The chemical problem at this site was how to hold a surface that is part helix and part loop, and that mixes greasy side chains with charges and exposed backbone. A binder there has to cover nonpolar groups while giving partners to the polar groups it takes away from water. The target was a MoaB/Mog domain-containing protein from Galdieria, and the binder was a 71-residue minibinder.

Target sequence: MNNLGVSLPIGVLTVSDRVVRGEYSDLSGPAIEQTLSLYFYDNFQFIRMAVADEKPQIEEKLRYLCDDCQCCIVFTTGGTGPSPRDVTPEATIAVCDKLLPGYGEAMRSVSRERGMVTAILSRQQAGIRNKTLIVNLPGSSRAVGECLEVVLPSVSHCVELLQGEPILHPFSTGSEQPFIHPV

Starting binder: QVTFRFTEDFTFEIYTYKNDDGDDIREYRLRDKNGNSVSQAFNVADMTPEEKREFGEKLDAAFQAFIAASQ

Predicted starting complex, target first:
């Protein structure tokens, strides 16, 4: 990474049969990109893709974003529920060297605190492939925003541990990230 | 606008708007329970990476001072 104007690549992968078939406009990918662009004020570049709810295809896109594009982070949206075609967590597990279960736990906990009784059904994972952090987000743009509120305060430090430098955002220069945690 | 719960006592808000000269401005604001707040704003298009780092250090110092004064 070159601090003098080289953008950090960030992957945004929408997992949706309906988006790929053109039956549904992807509102969640753009919501991720917009929130990240406002929260982070370092230089980086989004690589946005879509893929069907097929495990081998999701794995292929995750490997491409991690290995070929060298993304520091990949966010996925969609495929995290309990239905037969929801396989994003399994694809994520398959490509990661290690898992970070705290991300999924925090996202589910906040959703429950905010009154979503069905949050227990959500299966978001997070993990690390080489130097890339992969985080599963839910499929709806509203839920994406709520989950990013939980996830983003810790992401800069994780990137720093993996890449050697943090992504700049408010409080990224301090030693403490004083964001609220659900009880 | 993007809003994050910072702690039980503070919210963190992000605004974008155009100033009178047409520049794209980003403003970061920290607000307490009583409605008091502190903010810093910058012209997104005109900052180098080094200027963004300096802005971040200044912003973080201002927010930390505001938090300390409010407790």
């Amino acid at each position: 990474m070159n601090n003098l104007g080289v953008s950090l690549p960030i992957g945004v992968l929408t997992v949706s049969d309906r988006v790929v078939r053109g039956e549904y406009s992807d509102l969640s990918g753009p919501a991720i990109e917009q929130t990240l662009s406002l929260y982070f004020y370092d230089n980086f570049q989004f690589i946005r893709m879509a893929v069907a709810d097929e495990k081998p295809q999701i794995e292929e896109k995750l490997r491409y974003l991690c290995d070929d594009c060298q993304c520091c982070i990949v966010f996925t949206t969609g495929g995290t529920g309990p239905s037969p075609r929801d396989v994003t967590p399994e694809a994520t597990i398959a490509v990661c060297d290690k898992l970070l279960p705290g991300y999924g736990e925090a996202m589910r906990s906040v959703s429950r605190e905010r009154g979503m009784v069905t949050a227990i059904l959500s299966r978001q994972q997070a993990g690390i492939r080489n130097k890339t952090l992969i985080v599963n987000l839910p499929g709806s743009s509203r839920a994406v925003g709520e989950c990013l509120e939980v996830v983003l305060p810790s992401v800069s430090h994780c990137v720093e541990l993996l890449q050697g430098e943090p992504i700049l955002h408010p409080f990224s220069t301090g030693s403490e990230q004083p964001f609220i945690h659900p009880v | 606008q993007v809003t994050f719960r910072f702690t039980e006592d503070f919210t963190f808000e992000i605004y974008t708007y155009k100033n009178d000269d047409g520049d794209d401005i980003r403003e970061y604001r920290l607000r307490d329970k009583n409605g008091n707040s502190v903010s810093q704003a910058f012209n997104v298009a005109d900052m180098t990476p080094e200027e963004k780092r300096e802005f971040g250090e200044k912003l973080d110092a201002a927010f930390q001072a505001f938090i300390a004064a409010s407790q």

Every structure here was predicted, and every verdict on binding was inferred from those predictions, with nothing measured. Each mutant was compared with the template, meaning the best design up to that point. Changes always refer to binder residues.

## Mutant 1

Y28F+L30V+D60G came out far behind in the prediction. In the template, Y28 on strand 3 hydrogen-bonded to the backbone of target L38 and lay against target Y41 and P170, while L30 only grazed target F171. From the helix, D60 hydrogen-bonded to the target backbone at F171, S172 and T173. The mutant could not be placed reliably on the target. Removing the hydroxyl and carboxylate plausibly cost it polar anchors, but no single change could be blamed.

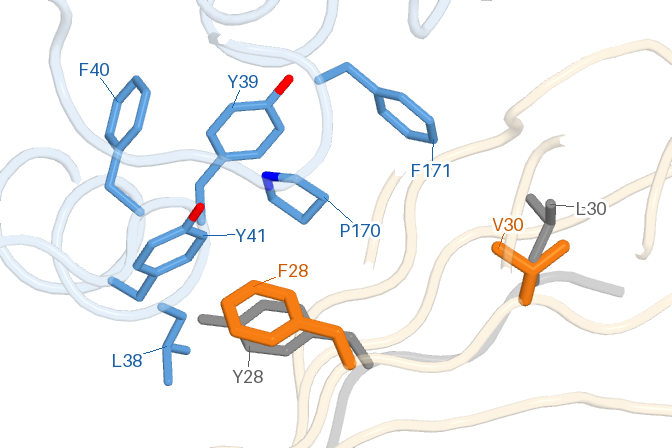
Y28F and L30V near target L38, Y41, P170 and F171, with old side chains gray, new ones orange and target residues blue. Only one of the repeated predictions is pictured each time, with dashes for its possible hydrogen bonds; only those that persist from model to model count as bonds in the text.

## Mutant 2

F4I+E57I was predicted to impair binding. On strand 1, F4 had touched target Y39, E149 and L152, and isoleucine no longer reached L152. Helix position 57 kept its contact with target T173. Binder R5 and R26 also lost hydrogen bonds to target E149 and F40, respectively. The smaller side chain at position 4 may have loosened the fit, though neither change was tested alone.

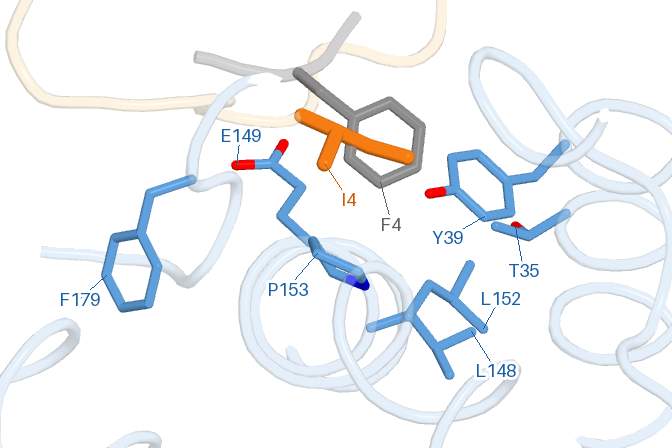
F4I beside target Y39, E149 and L152.

## Mutant 3

F12L+Q64Y was a predicted gain and became the template. Leucine on strand 2 preserved the contacts of F12 with target Y39 and P170. In the helix, Q64 had rested on target F171; tyrosine did too, and also reached target E176, hydrogen-bonding to its backbone. Binder V2 and L30 gained contacts, while R26 lost its bond to target L38. A ring with a polar tip seemed suited to this mixed loop, but the credit belonged to the pair.

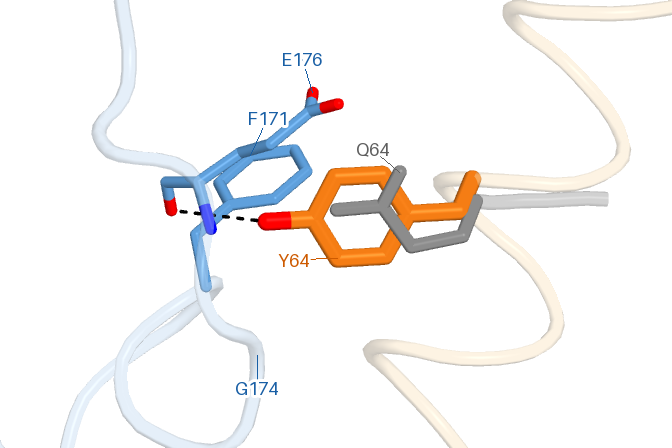
Q64Y with target F171, G174 and E176.

## Mutant 4

The calculation strongly disfavored M47S, which yielded no trustworthy model of the complex. M47 sat in a binder loop and had no consistent contact with the target, so the contacts offered no explanation. The methionine may have supported the binder's own fold.

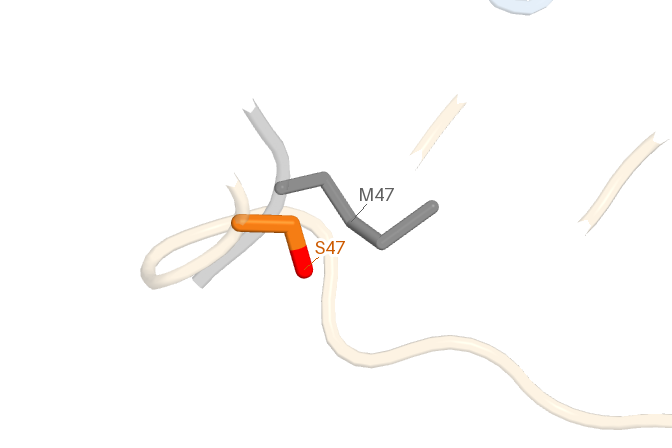
M47S laid onto the template's pose, with no target residue close enough to be drawn.

## Mutant 5

R5H+E8K+P49K came out ahead in the prediction, and all three changes were carried forward. R5 on strand 1 had sat near the like charge of target R114. Histidine kept the backbone hydrogen bond to target E149 and added packing and a further hydrogen bond there. Loop position 8 stayed clear of the target. In the helix, P49 had leaned on target N3, L4 and G5, whereas lysine only brushed target N2 and N3. Relief of charge repulsion was one possible cause, but the changes were not separated here.

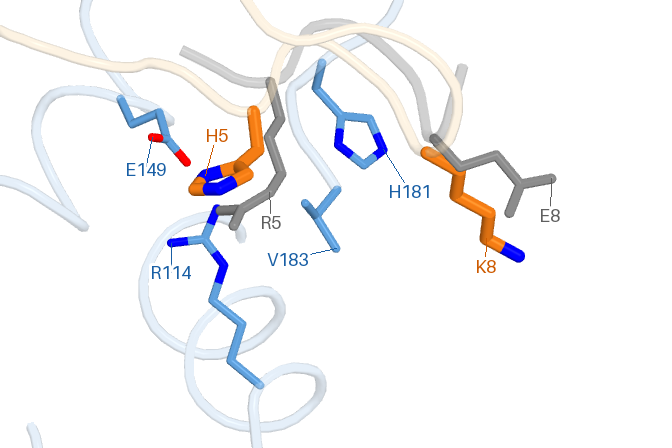
R5H and E8K, with target R114, E149, H181 and V183.

## Mutant 6

F6I was predicted to improve binding and joined the template. On strand 1, phenylalanine had contacted target F171 and F179. Isoleucine kept F171 and exchanged F179 for I180 and P182, while binder Y64 lost a contact with target P178. A compact, branched side chain apparently fitted this nonpolar stretch better than a flat ring.

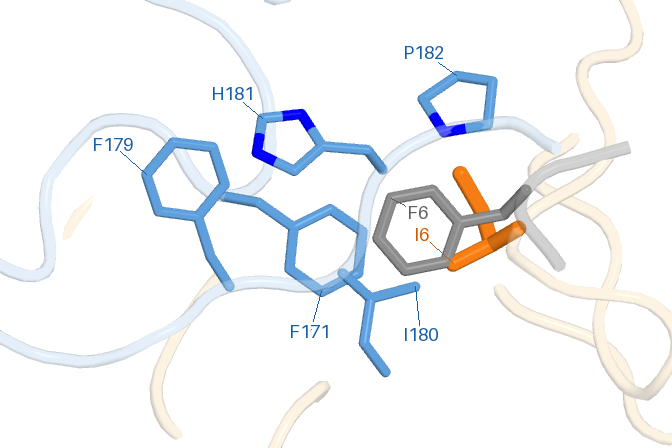
F6I among target F171, F179, I180 and P182.

## Mutant 7

H5R was predicted to be harmless but no help, so histidine stayed. Arginine gave up the extra hydrogen bond to target E149 and again approached target R114, yet it packed against both and retained the backbone bond. This suggested that the like charge was tolerable, and weakened repulsion as the explanation for mutant 5.

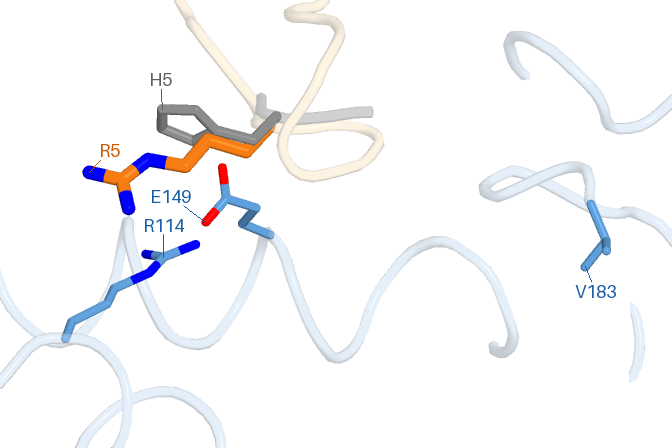
H5R between target R114 and E149.

## Mutant 8

G56K brought a large predicted loss. This helix glycine had made a backbone hydrogen bond to target T173. Lysine lacked that bond and pressed on target Y41 and S172, and binder E57 lost touch with T173. Having no side chain probably let glycine bring the helix close to the target loop.

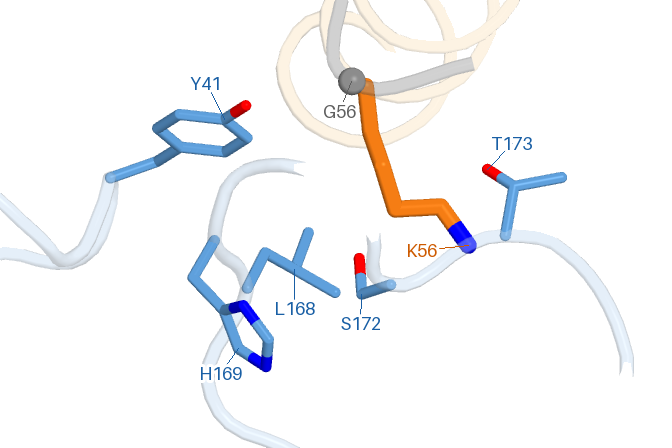
G56K near target Y41, S172 and T173.

## Mutant 9

L59H was predicted to be very harmful. The helix leucine had packed against target P170. Histidine replaced that contact with a hydrogen bond to target Y41, and binder K49 gained one to the backbone of target P166. The new bonds apparently could not make up for lost nonpolar cover on the proline ring.

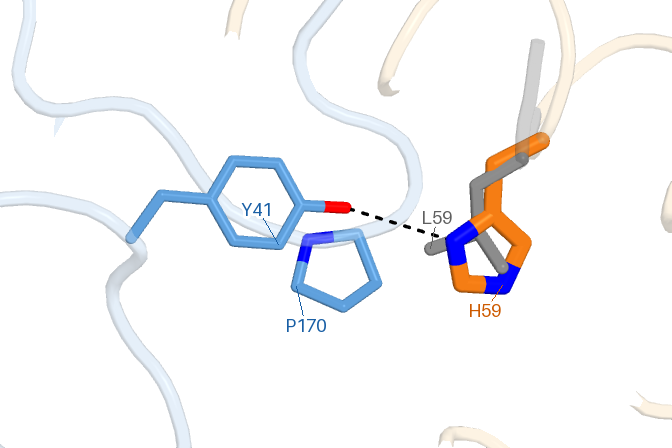
L59H beside target Y41 and P170.

## Mutant 10

T7G fell far behind in the prediction, with no dependable binding position. T7 had only skimmed target I180 and H181, too little to explain the result. Threonine favors β-strands and glycine is flexible, so strand 1 may have been destabilized.

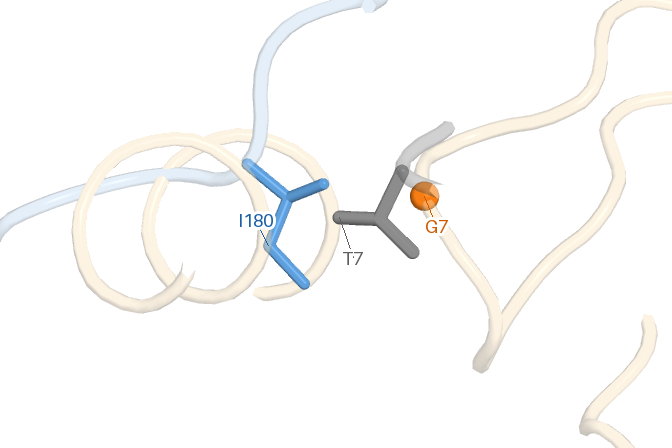
T7G laid onto the template's pose, near target I180.

## Mutant 11

I67N was disfavored by the calculation. Isoleucine in the helix had lain against target F171, whereas asparagine made no lasting target contact. A small polar amide was presumably poor cover for an aromatic ring.

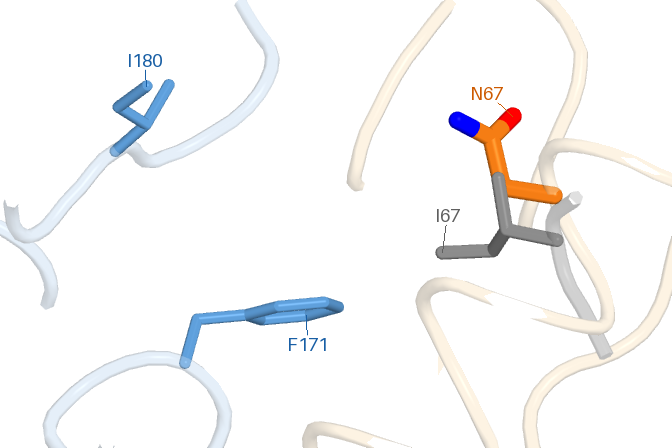
I67N with target F171 and I180.

## Mutant 12

G56L was predicted to impair binding severely. Leucine touched target Y41, L168, H169, P170 and T173, but glycine's backbone bond to T173 disappeared. Binder K52 also lost its hydrogen bond to target N43, and L59 came off target P170. Since an uncharged side chain fared as poorly as lysine, bulk was the likelier problem.

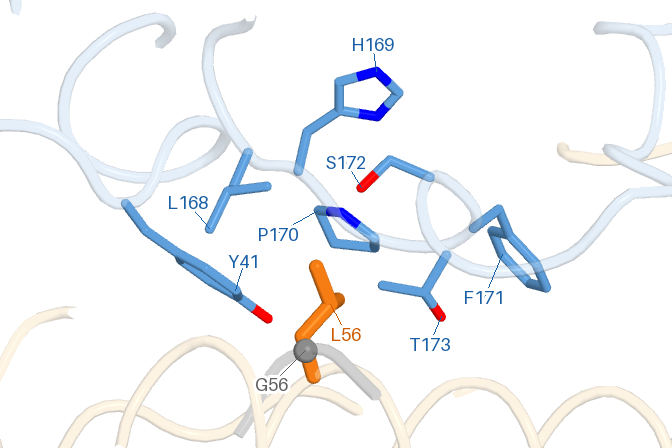
G56L amid target Y41, L168, H169, P170 and T173.

## Mutant 13

With H5R+G56F, the predicted loss was large. Arginine kept the backbone bond and packing at target E149, without histidine's extra bond. Phenylalanine lay against target Y41, L168, H169 and P170, and the bond to T173 was gone. Binder R26, Y28 and K52 lost interactions at target F40 or Y41. Because H5R alone had been neutral, G56F was the probable cause, again consistent with crowding.

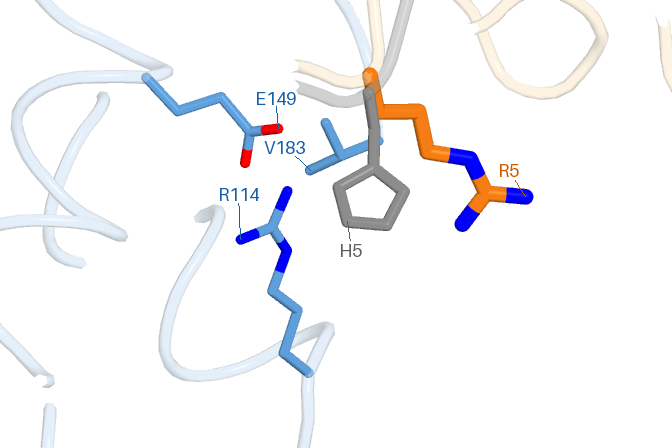
H5R with target R114, E149 and V183.

## Mutant 14

R26Y+Y28F+E57Y was strongly disfavored by the calculation. On strand 3, R26 had hydrogen-bonded to the backbone of target S37 and F40; tyrosine kept only the S37 bond, despite broader packing. F28 still touched target Y41 and P170 but had no hydroxyl for the L38 backbone. Y57 stayed on target T173, while binder H5 lost its backbone bond to E149. Added packing seemed a poor trade for hydrogen bonds, though the individual effects were unresolved.

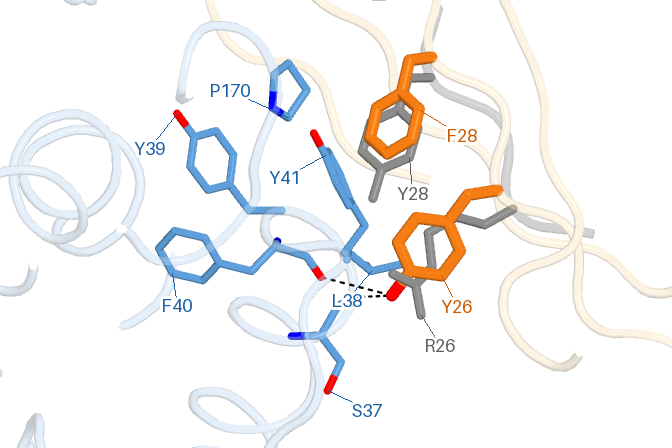
R26Y and Y28F along target S37, L38, F40, Y41 and P170.

## Mutant 15

R26G came out far behind in the prediction. Glycine retained neither arginine's bonds to the backbone of target S37 and F40 nor its packing on L38. Binder F4 also left target T35, and H5 lost its hydrogen bonds to target E149. Arginine's long donor side chain probably anchored the sheet at the end of this target helix, although glycine may also have weakened the strand.

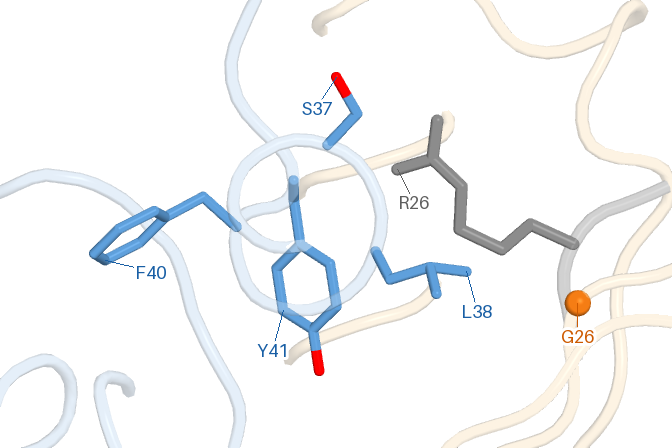
R26G facing target S37, L38, F40 and Y41.

## Mutant 16

H5Y was a predicted loss. Tyrosine kept the backbone bond to target E149 but lost both the extra hydrogen bond and the packing. Arginine had done without that extra bond at no evident cost, so poorer side-chain fit was the more plausible reason.

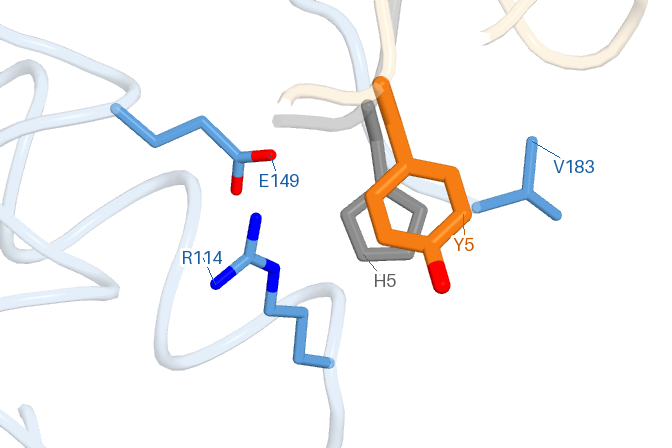
H5Y near target R114, E149 and V183.

## What the predictions favored

The best design was mutant 6, which carried R5H+F6I+E8K+F12L+P49K+Q64Y. It came out far ahead of the start in the prediction, with a confidently modelled interface in which binder K49 formed a salt bridge with target D42.

Final binder: QVTFHITKDFTLEIYTYKNDDGDDIREYRLRDKNGNSVSQAFNVADMTKEEKREFGEKLDAAFYAFIAASQ

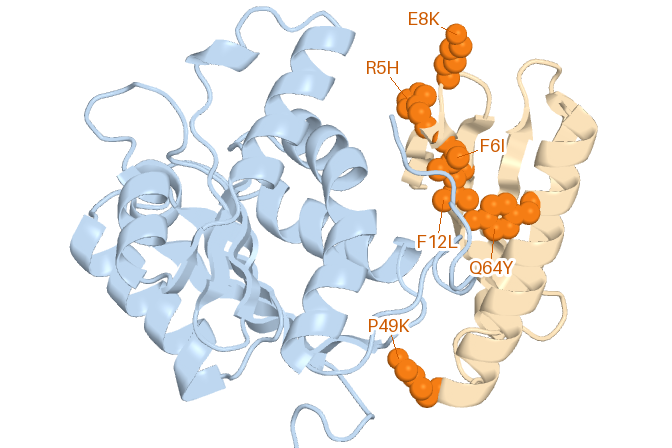
The final complex, with the target pale blue, the binder pale orange and side chains that differ from the start as orange spheres.

The predictions favored nonpolar cover for target P170 and F171, including leucine at binder position 59 and isoleucine at 6 and 67, with L12, F63 and Y64 alongside. Binder F4 and I14 covered the patch around target Y39. Exposed target backbone was met by hydrogen-bonding side chains: R26 and Y28 at target S37, L38 and F40, and D60 at target F171 to T173. Of these, only R26 was changed alone. Position 5, facing target E149, accepted histidine or arginine.

The calculation favored keeping glycine at binder position 56, and disfavored bulk there, polar residues at 59 or 67, and tyrosine at 5. It also disfavored trimming T7 or M47, although they made little or no contact with the target.